# Side-chain substitutions in a minibinder against a major tail protein

The target was the major tail protein from *Gemmiger formicilis*.

Target sequence: MSKDKVLFNLKNAHYAKHKVTGEDGTITFDTPVAIPGSVSLSLDAEGEVTKFYADGIVYYVCQSNNGYSGDFEVAMFPEQMMLDIWGMTKSKNGLIVENANVKPASFALLFEVDGDTTGRKYVLYNCSATRPGINANTKSETTDPDTQTSTITVSPMADGTIKAHTADDATPATLNGWYTSVTLPTDAT

Starting binder sequence: SRVLYFLKIQFFWEGNPYEVIKAAIKYYNLSDEEIVEEVVKVLEEFGLPYSDEMIESFRKFVKKQRQ

Modelled complex:
């Protein structure tokens, strides 16, 4: 039985397509691209409560071992994202063409949460999203749909990394560069 | 409420109700009882079970943080 989803009201959402680098299949990220009009991200967490004993206290924690799934809501997915993530092509005579044989690309999702008093910036490193549905809105409607929704899955990277956020003491370089390139955790000290 | 929404965001990212307690103490002026109540509400919103033992663990942790 699925649990309730956690909804995040989005600000400044960006995607960064995965790029396979080198012969060992190492993943890097393309330059983040803005997703203007992003509305919300809702995710349900899969995880188990575990307990451990430390310092005279029994601690109870919940950790996700398998990632997350849910919905990504946008006013309208930008053309560039259709090309980058869902493998559409632009023909010489100006058609945007969908090909059934193209698998969606994986990407990182970077964002802020409206209503988050910490001012943190967030990243989900390994997302996969379904193509936005083709629905009755392709009939004679002359106005844009209110929103489009894609099913999103967030999985661990090969090293187990799933997500990150900026700490309260994150450097100005990290904060100012958040949307310039995907920030990977570095081994400090 | 805004407190609950904020603490749900913290719990989602940390997966750790004790980090939620730390955040509640840092960002809000709540009593010990209010903090424990909010953490329980967060667990309920995520559909997670909790017990009297867990609640007592939260109370002990709140006291430890304020020492």
């Amino acid at each position: 039985m699925s649990k309730d989803k956690v909804l995040f009201n989005l600000k400044n959402a960006h995607y960064a397509k995965h790029k396979v680098t080198g012969e060992d299949g190492t993943i890097t990220f393309d330059t983040p691209v803005a997703i203007p009009g992003s509305v919300s991200l809702s995710l349900d967490a899969e995880g188990e409560v575990t307990k451990f004993y430390a310092d005279g206290i029994v601690y109870y924690v919940c950790q996700s071992n398998n990632g997350y799934s849910g919905d990504f809501e946008v006013a309208m997915f930008p053309e560039q994202m259709m090309l980058d993530i869902w493998g559409m092509t632009k023909s010489k005579n100006g058609l945007i063409v969908e090909n059934a044989n193209v698998k969606p690309a994986s990407f990182a999702l970077l964002f802020e949460v409206d209503g988050d008093t910490t001012g943190r910036k967030y990243v989900l490193y390994n997302c996969s999203a379904t193509r936005p549905g083709i629905n009755a809105n392709t009939k004679s409607e002359t106005t844009d749909p209110d929103t489009q929704t894609s099913t999103i899955t967030v999985s661990p990277m090969a090293d187990g990394t799933i997500k990150a956020h900026t700490a309260d003491d994150a450097t100005p370089a990290t904060l100012n560069g958040w949307y310039t390139s995907v920030t990977l955790p570095t081994d400090a000290t | 409420s805004r407190v609950l929404y904020f603490l749900k965001i913290q719990f989602f990212w940390e997966g750790n109700p004790y980090e939620v307690i730390k955040a509640a103490i840092k960002y809000y002026n709540l009593s010990d009882e209010e903090i424990v109540e909010e953490v329980v509400k967060v667990l309920e919103e995520f559909g997670l079970p909790y017990s009297d033992e867990m609640i007592e663990s939260f109370r002990k942790f709140v006291k430890k943080q304020r020492q």

All structures and binding changes were computed rather than measured, reflecting how a structure prediction model judged each variant's interface.

## Helix 1 and the target's strands

The first variant carried p.Phe11Pro in binder helix 1, where Phe11 had only grazed target Cys62. Predicted binding was weaker, so the starting design remained the template, the best design so far and the basis for the next variant. No reliable pose emerged, perhaps because proline, lacking a backbone amide hydrogen, disturbed the helix.

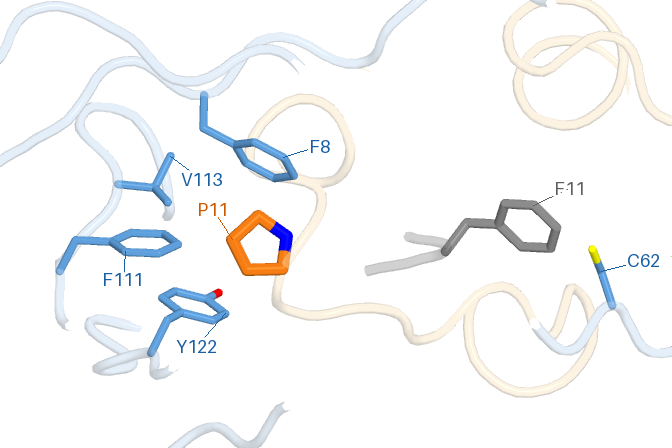
The p.Phe11Pro variant laid onto the earlier design's pose, with the old side chain gray, the new one orange, and target residues, including Phe8 and Cys62, blue. Dashes in these pictures mark polar contacts in a single prediction; some don't hold up in repeat predictions, and the text doesn't count them.

The substitution p.Phe12Met replaced a ring nestled against target Val6, Phe8, Leu43 and Tyr68. Predicted binding became much stronger, and this variant became the template. Methionine kept those partners and added target Ala45, while binder Trp13 reached target Phe8 and binder Phe6 moved from target Thr117 and Thr118 to Val113 and Gly115. In this sequence, a flexible hydrophobic chain may have let the helix settle differently.

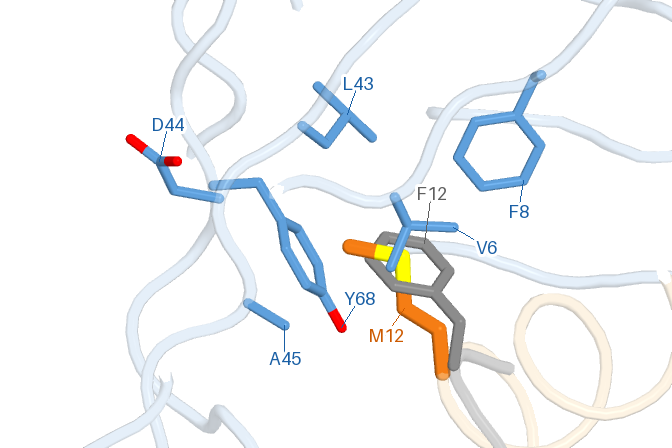
The p.Phe12Met substitution among target Val6, Phe8, Leu43, Ala45 and Tyr68.

## Around the target's Asp114–Arg120 loop

Next came p.Tyr5Trp + p.Leu48Ile. Binder Tyr5 had hydrogen-bonded to target Leu7 and Asn9 and rested on Val113, while Leu48, in a binder loop, had touched target Cys62. The pair greatly weakened predicted binding and was dropped. The binder could not be placed confidently. Losing the tyrosine hydroxyl may have mattered, but neither substitution was tested alone.

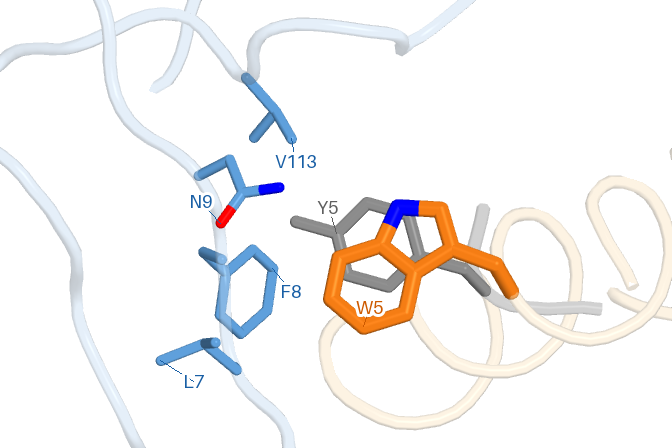
The p.Tyr5Trp substitution beside target Leu7, Phe8, Asn9 and Val113.

In p.Tyr27Arg + p.Glu53Gln, one substitution removed a helix 2 tyrosine that lay against target Thr118 and hydrogen-bonded to Asp168. The other altered a helix 4 glutamate with no consistent target partner. Predicted binding was far weaker, and the template stood. Although arginine could in principle pair with aspartate, no trustworthy pose was available to explain the result.

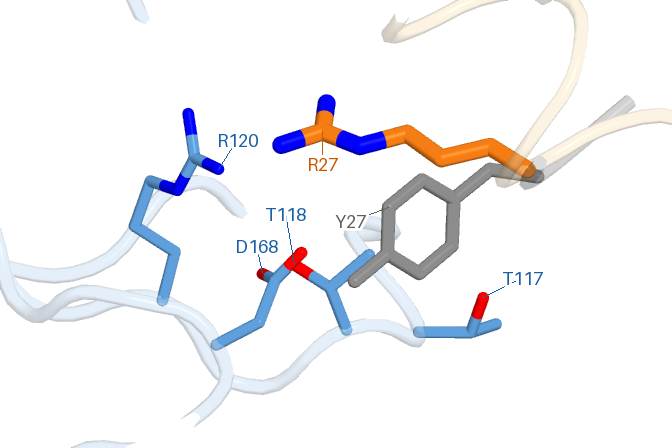
The p.Tyr27Arg substitution near target Thr118, Arg120 and Asp168.

The variant p.Phe6Trp + p.Tyr27Asp changed the same tyrosine together with binder Phe6, which had leaned on target Val113, Gly115 and Asp116. It was set aside with much weaker predicted binding. Its pose was uncertain, but tryptophan might have crowded the loop, or the new aspartate might have repelled target Asp168.

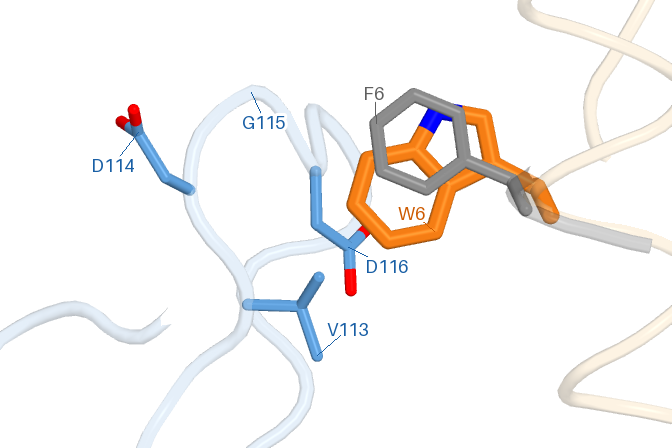
The p.Phe6Trp substitution beside target Val113, Asp114, Gly115 and Asp116.

With p.Gln10Lys + p.Ala23Asp, helices 1 and 2 each changed at a residue that had only brushed target Arg120, and binder Gln10 had also grazed target Thr118. Predicted binding strengthened, and both substitutions entered the template. Binder Asp23 formed a salt bridge with target Arg120. That pairing plausibly outweighed the costs: binder Lys10 lay near target Arg120, Asp23 lay near the like-charged target Asp168, and binder Trp13 lost a hydrogen bond to the backbone of target Ala164. Neither substitution's share was isolated.

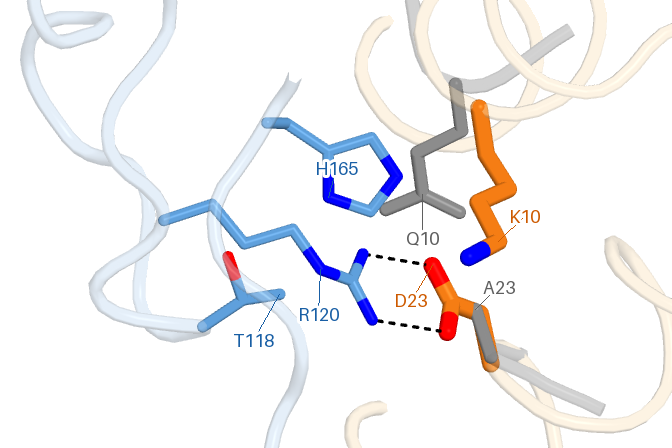
The p.Gln10Lys + p.Ala23Asp substitutions near target Thr118, Arg120 and His165.

The substitution p.Phe6Leu removed a ring that now contacted target Gly115 and Asp116. Weaker predicted binding followed, so phenylalanine stayed. Leucine reached only Asp116, suggesting that a flat ring covered the exposed backbone at the glycine better than a branched chain did.

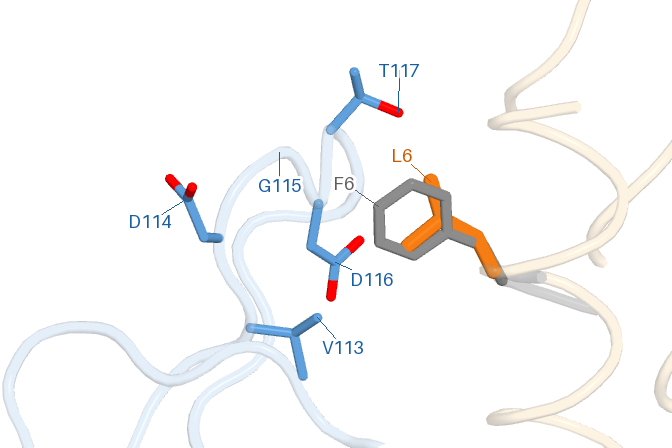
The p.Phe6Leu substitution beside target Val113, Gly115 and Asp116.

Near the start of helix 1, p.Arg2Lys exchanged a residue in glancing contact with target Gly115. Predicted binding was essentially unchanged, and the template kept arginine. Lysine found no lasting partner, consistent with a peripheral position that tolerated either positive side chain.

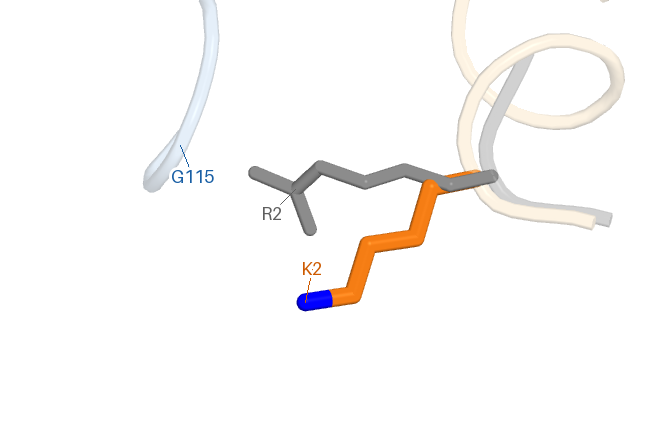
The p.Arg2Lys substitution near target Gly115.

## The hydrophobic center and its polar edge

The variant p.Trp13Phe + p.Asp23Phe altered two kinds of contact. Binder Trp13 had lain against target Phe8, Tyr122, Leu124, Lys163, Ala164 and His165, while binder Asp23 had paired with target Arg120. Predicted binding weakened sharply, and neither substitution was kept. Phe13 no longer reached target Leu124, and Phe23 rested on target Thr118 and Arg120 without a salt bridge. The smaller ring at 13 and the lost charge at 23 could both have contributed.

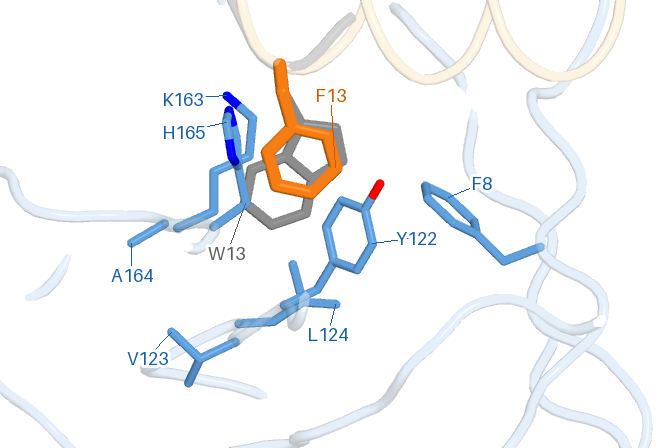
The p.Trp13Phe substitution among target Phe8, Tyr122, Leu124 and His165.

On its own, p.Tyr27Asn replaced the binder ring that touched target Thr118 and Asp168. Predicted binding was weaker, leaving the template as it was. Asparagine retained Thr118 but lost both the packing and the hydrogen bond with Asp168, probably because it was too short. Nearby, binder Lys26 settled against target Asp168, and binder Lys10 replaced Glu14 in hydrogen-bonding to target His165.

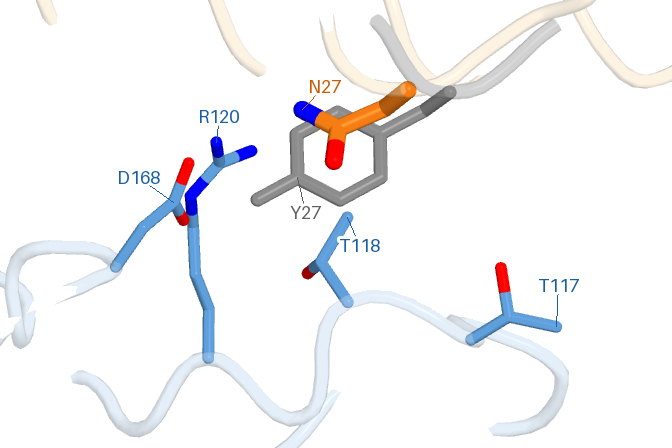
The p.Tyr27Asn substitution near target Thr118, Arg120 and Asp168.

The substitution p.Tyr27Leu put an aliphatic side chain in the same spot beside target Thr118 and Asp168. It weakened predicted binding and was not carried forward. Leucine touched only Thr118, although binder Trp13 regained its hydrogen bond to target Ala164. Hydrophobicity alone apparently could not replace tyrosine's reach and hydroxyl group.

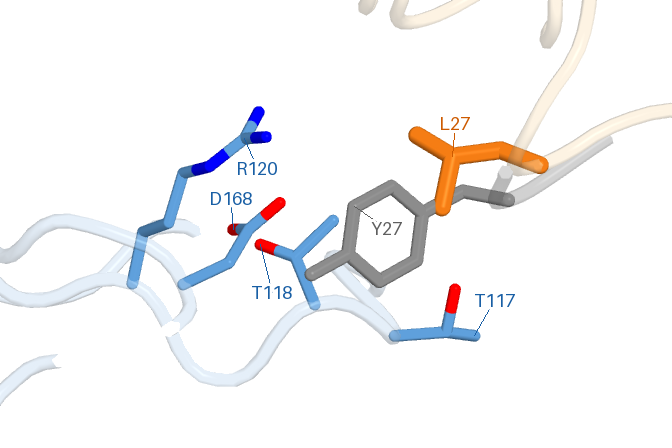
The p.Tyr27Leu substitution near target Thr118, Arg120 and Asp168.

In p.Met12Phe + p.Asp23Tyr, the binder's salt-bridging aspartate changed along with Met12, which had contacted target Val6, Phe8, Leu43 and Tyr68 and hydrogen-bonded through its backbone to Lys163. Predicted binding came out weaker, and the template held. Phe12 kept the hydrophobic contacts but not that bond, and Tyr23 lay against target Thr118 and Arg120. Losing the salt bridge was a plausible cost, despite new contacts from binder Asn16, Tyr18 and Ser57 to target Val61, Tyr60 and Val58, respectively.

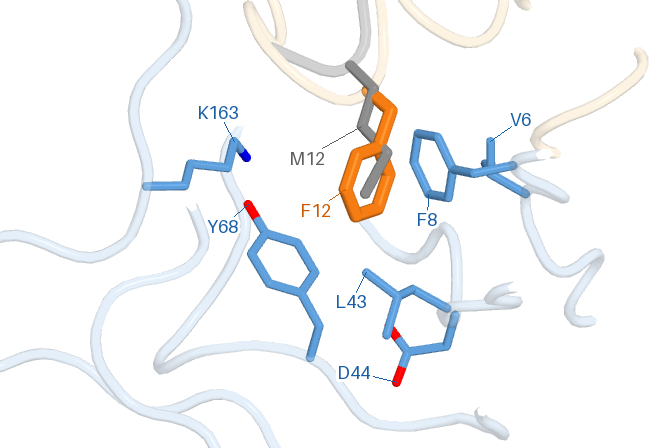
The p.Met12Phe substitution among target Val6, Phe8, Leu43 and Tyr68.

The variant p.Val3Ile + p.Met12Phe paired the same exchange with one at binder Val3, which had no persistent target contact. Predicted binding was stronger, making this the new template. Ile3 also stayed clear of the target. Phe12 kept methionine's hydrophobic partners and packed against target Lys163 instead of hydrogen-bonding to it, and the added contacts of binder Asn16, Tyr18 and Ser57 reappeared.

The comparison pointed to p.Asp23Tyr as the preceding variant's liability, although Ile3 may have helped here. The contacts did not explain why methionine had earlier been so strongly preferred, and the choice at binder position 12 seemed to depend on the surrounding sequence.

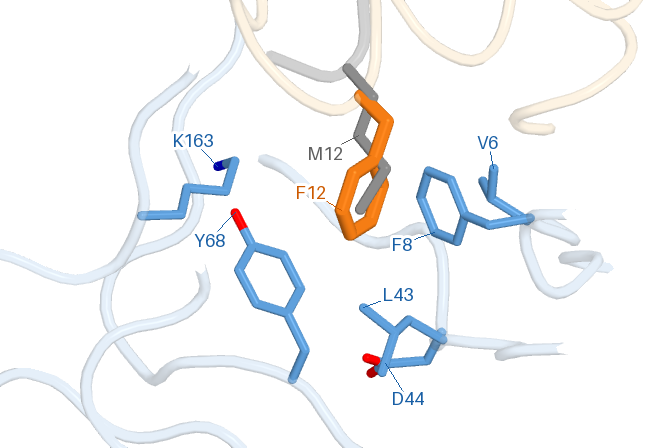
The p.Met12Phe substitution among target Val6, Phe8, Leu43, Tyr68 and Lys163.

Both substitutions in p.Ile9Leu + p.Trp13Val lay on one face of helix 1. Ile9 had touched target Phe8, Val113 and Tyr122, beside the broad patch covered by Trp13. The variant showed weaker predicted binding and was discarded. Leu9 lost target Tyr122, Val13 only skimmed the surface, and the binder shifted, breaking the backbone hydrogen bond between its Gly15 and target Cys62. Valine was probably too small to anchor the helix, though its effect was not separated from leucine's.

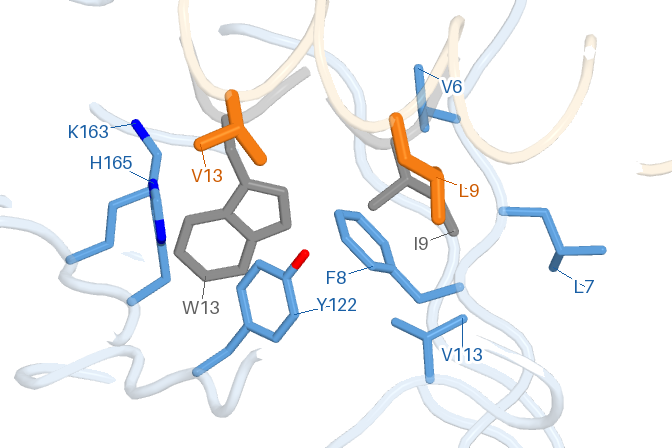
The p.Ile9Leu + p.Trp13Val substitutions near target Phe8, Val113, Tyr122 and His165.

The pair p.Phe6Glu + p.Trp13Ile replaced that tryptophan and the binder ring lying on target Val113, Gly115 and Asp116. Predicted binding was much weaker, so both aromatic residues stayed. Glu6 hydrogen-bonded to target Thr117 but approached the negatively charged Asp116. Ile13 contacted target Tyr122 and Lys163 but lost Phe8, Leu124, Ala164 and His165. Repulsion and poorer filling likely acted together.

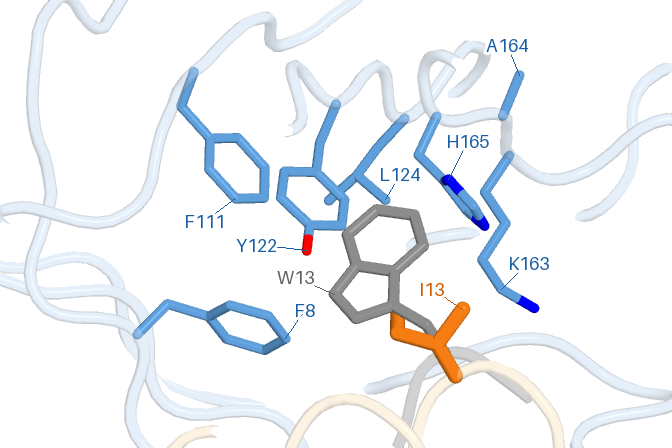
The p.Trp13Ile substitution among target Phe8, Tyr122, Leu124 and Lys163.

## The target's Val58–Tyr60 segment

In helix 2, p.Tyr18Lys replaced a residue that lay against target Tyr59 and Tyr60 and hydrogen-bonded to the Val58 backbone. Predicted binding stayed about level, and the template retained tyrosine. Lysine instead formed a salt bridge with target Asp55, while binder Leu48 and Pro49 took up contact with target Tyr60. These gains may have offset the lost tyrosine interactions and the lost packing of binder Asn16 and Phe61.

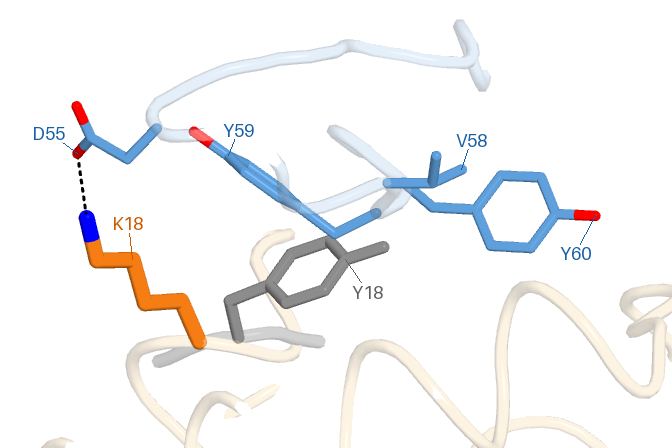
The p.Tyr18Lys substitution beside target Asp55, Val58, Tyr59 and Tyr60.

## The interface as a whole

The best design carried p.Val3Ile + p.Gln10Lys + p.Ala23Asp, with position 12 back at phenylalanine. Its interface was modelled with confidence, and its predicted binding was far stronger than the starting design's.

Final binder sequence: SRILYFLKIKFFWEGNPYEVIKDAIKYYNLSDEEIVEEVVKVLEEFGLPYSDEMIESFRKFVKKQRQ

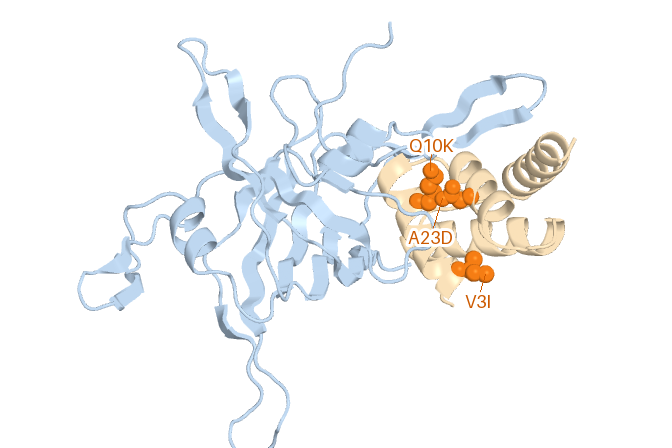
The final complex, with the target pale blue, the binder pale orange, and side chains differing from the start as orange spheres.

The predictions favored a hydrophobic face on binder helix 1, with tryptophan at 13 spanning target Phe8, Tyr122 and Leu124, and phenylalanine or methionine at 12, depending on context. Binder Phe6 suited the target loop at Gly115. Binder Tyr5 and Ile9 extended this face, although they, like Trp13, were changed only in pairs.

On helix 2, the predictions favored tyrosine at 27 to reach target Asp168, and aspartate at 23, introduced with Lys10, to pair with target Arg120. Binder position 18 accepted tyrosine or lysine, and position 2 arginine or lysine. The changes to avoid, judged by the variants that carried them, were proline within helix 1, smaller side chains at 13, aromatic residues at 23, the tested replacements of Phe6 and Tyr27, and negative charge at those two positions, which faced target aspartates.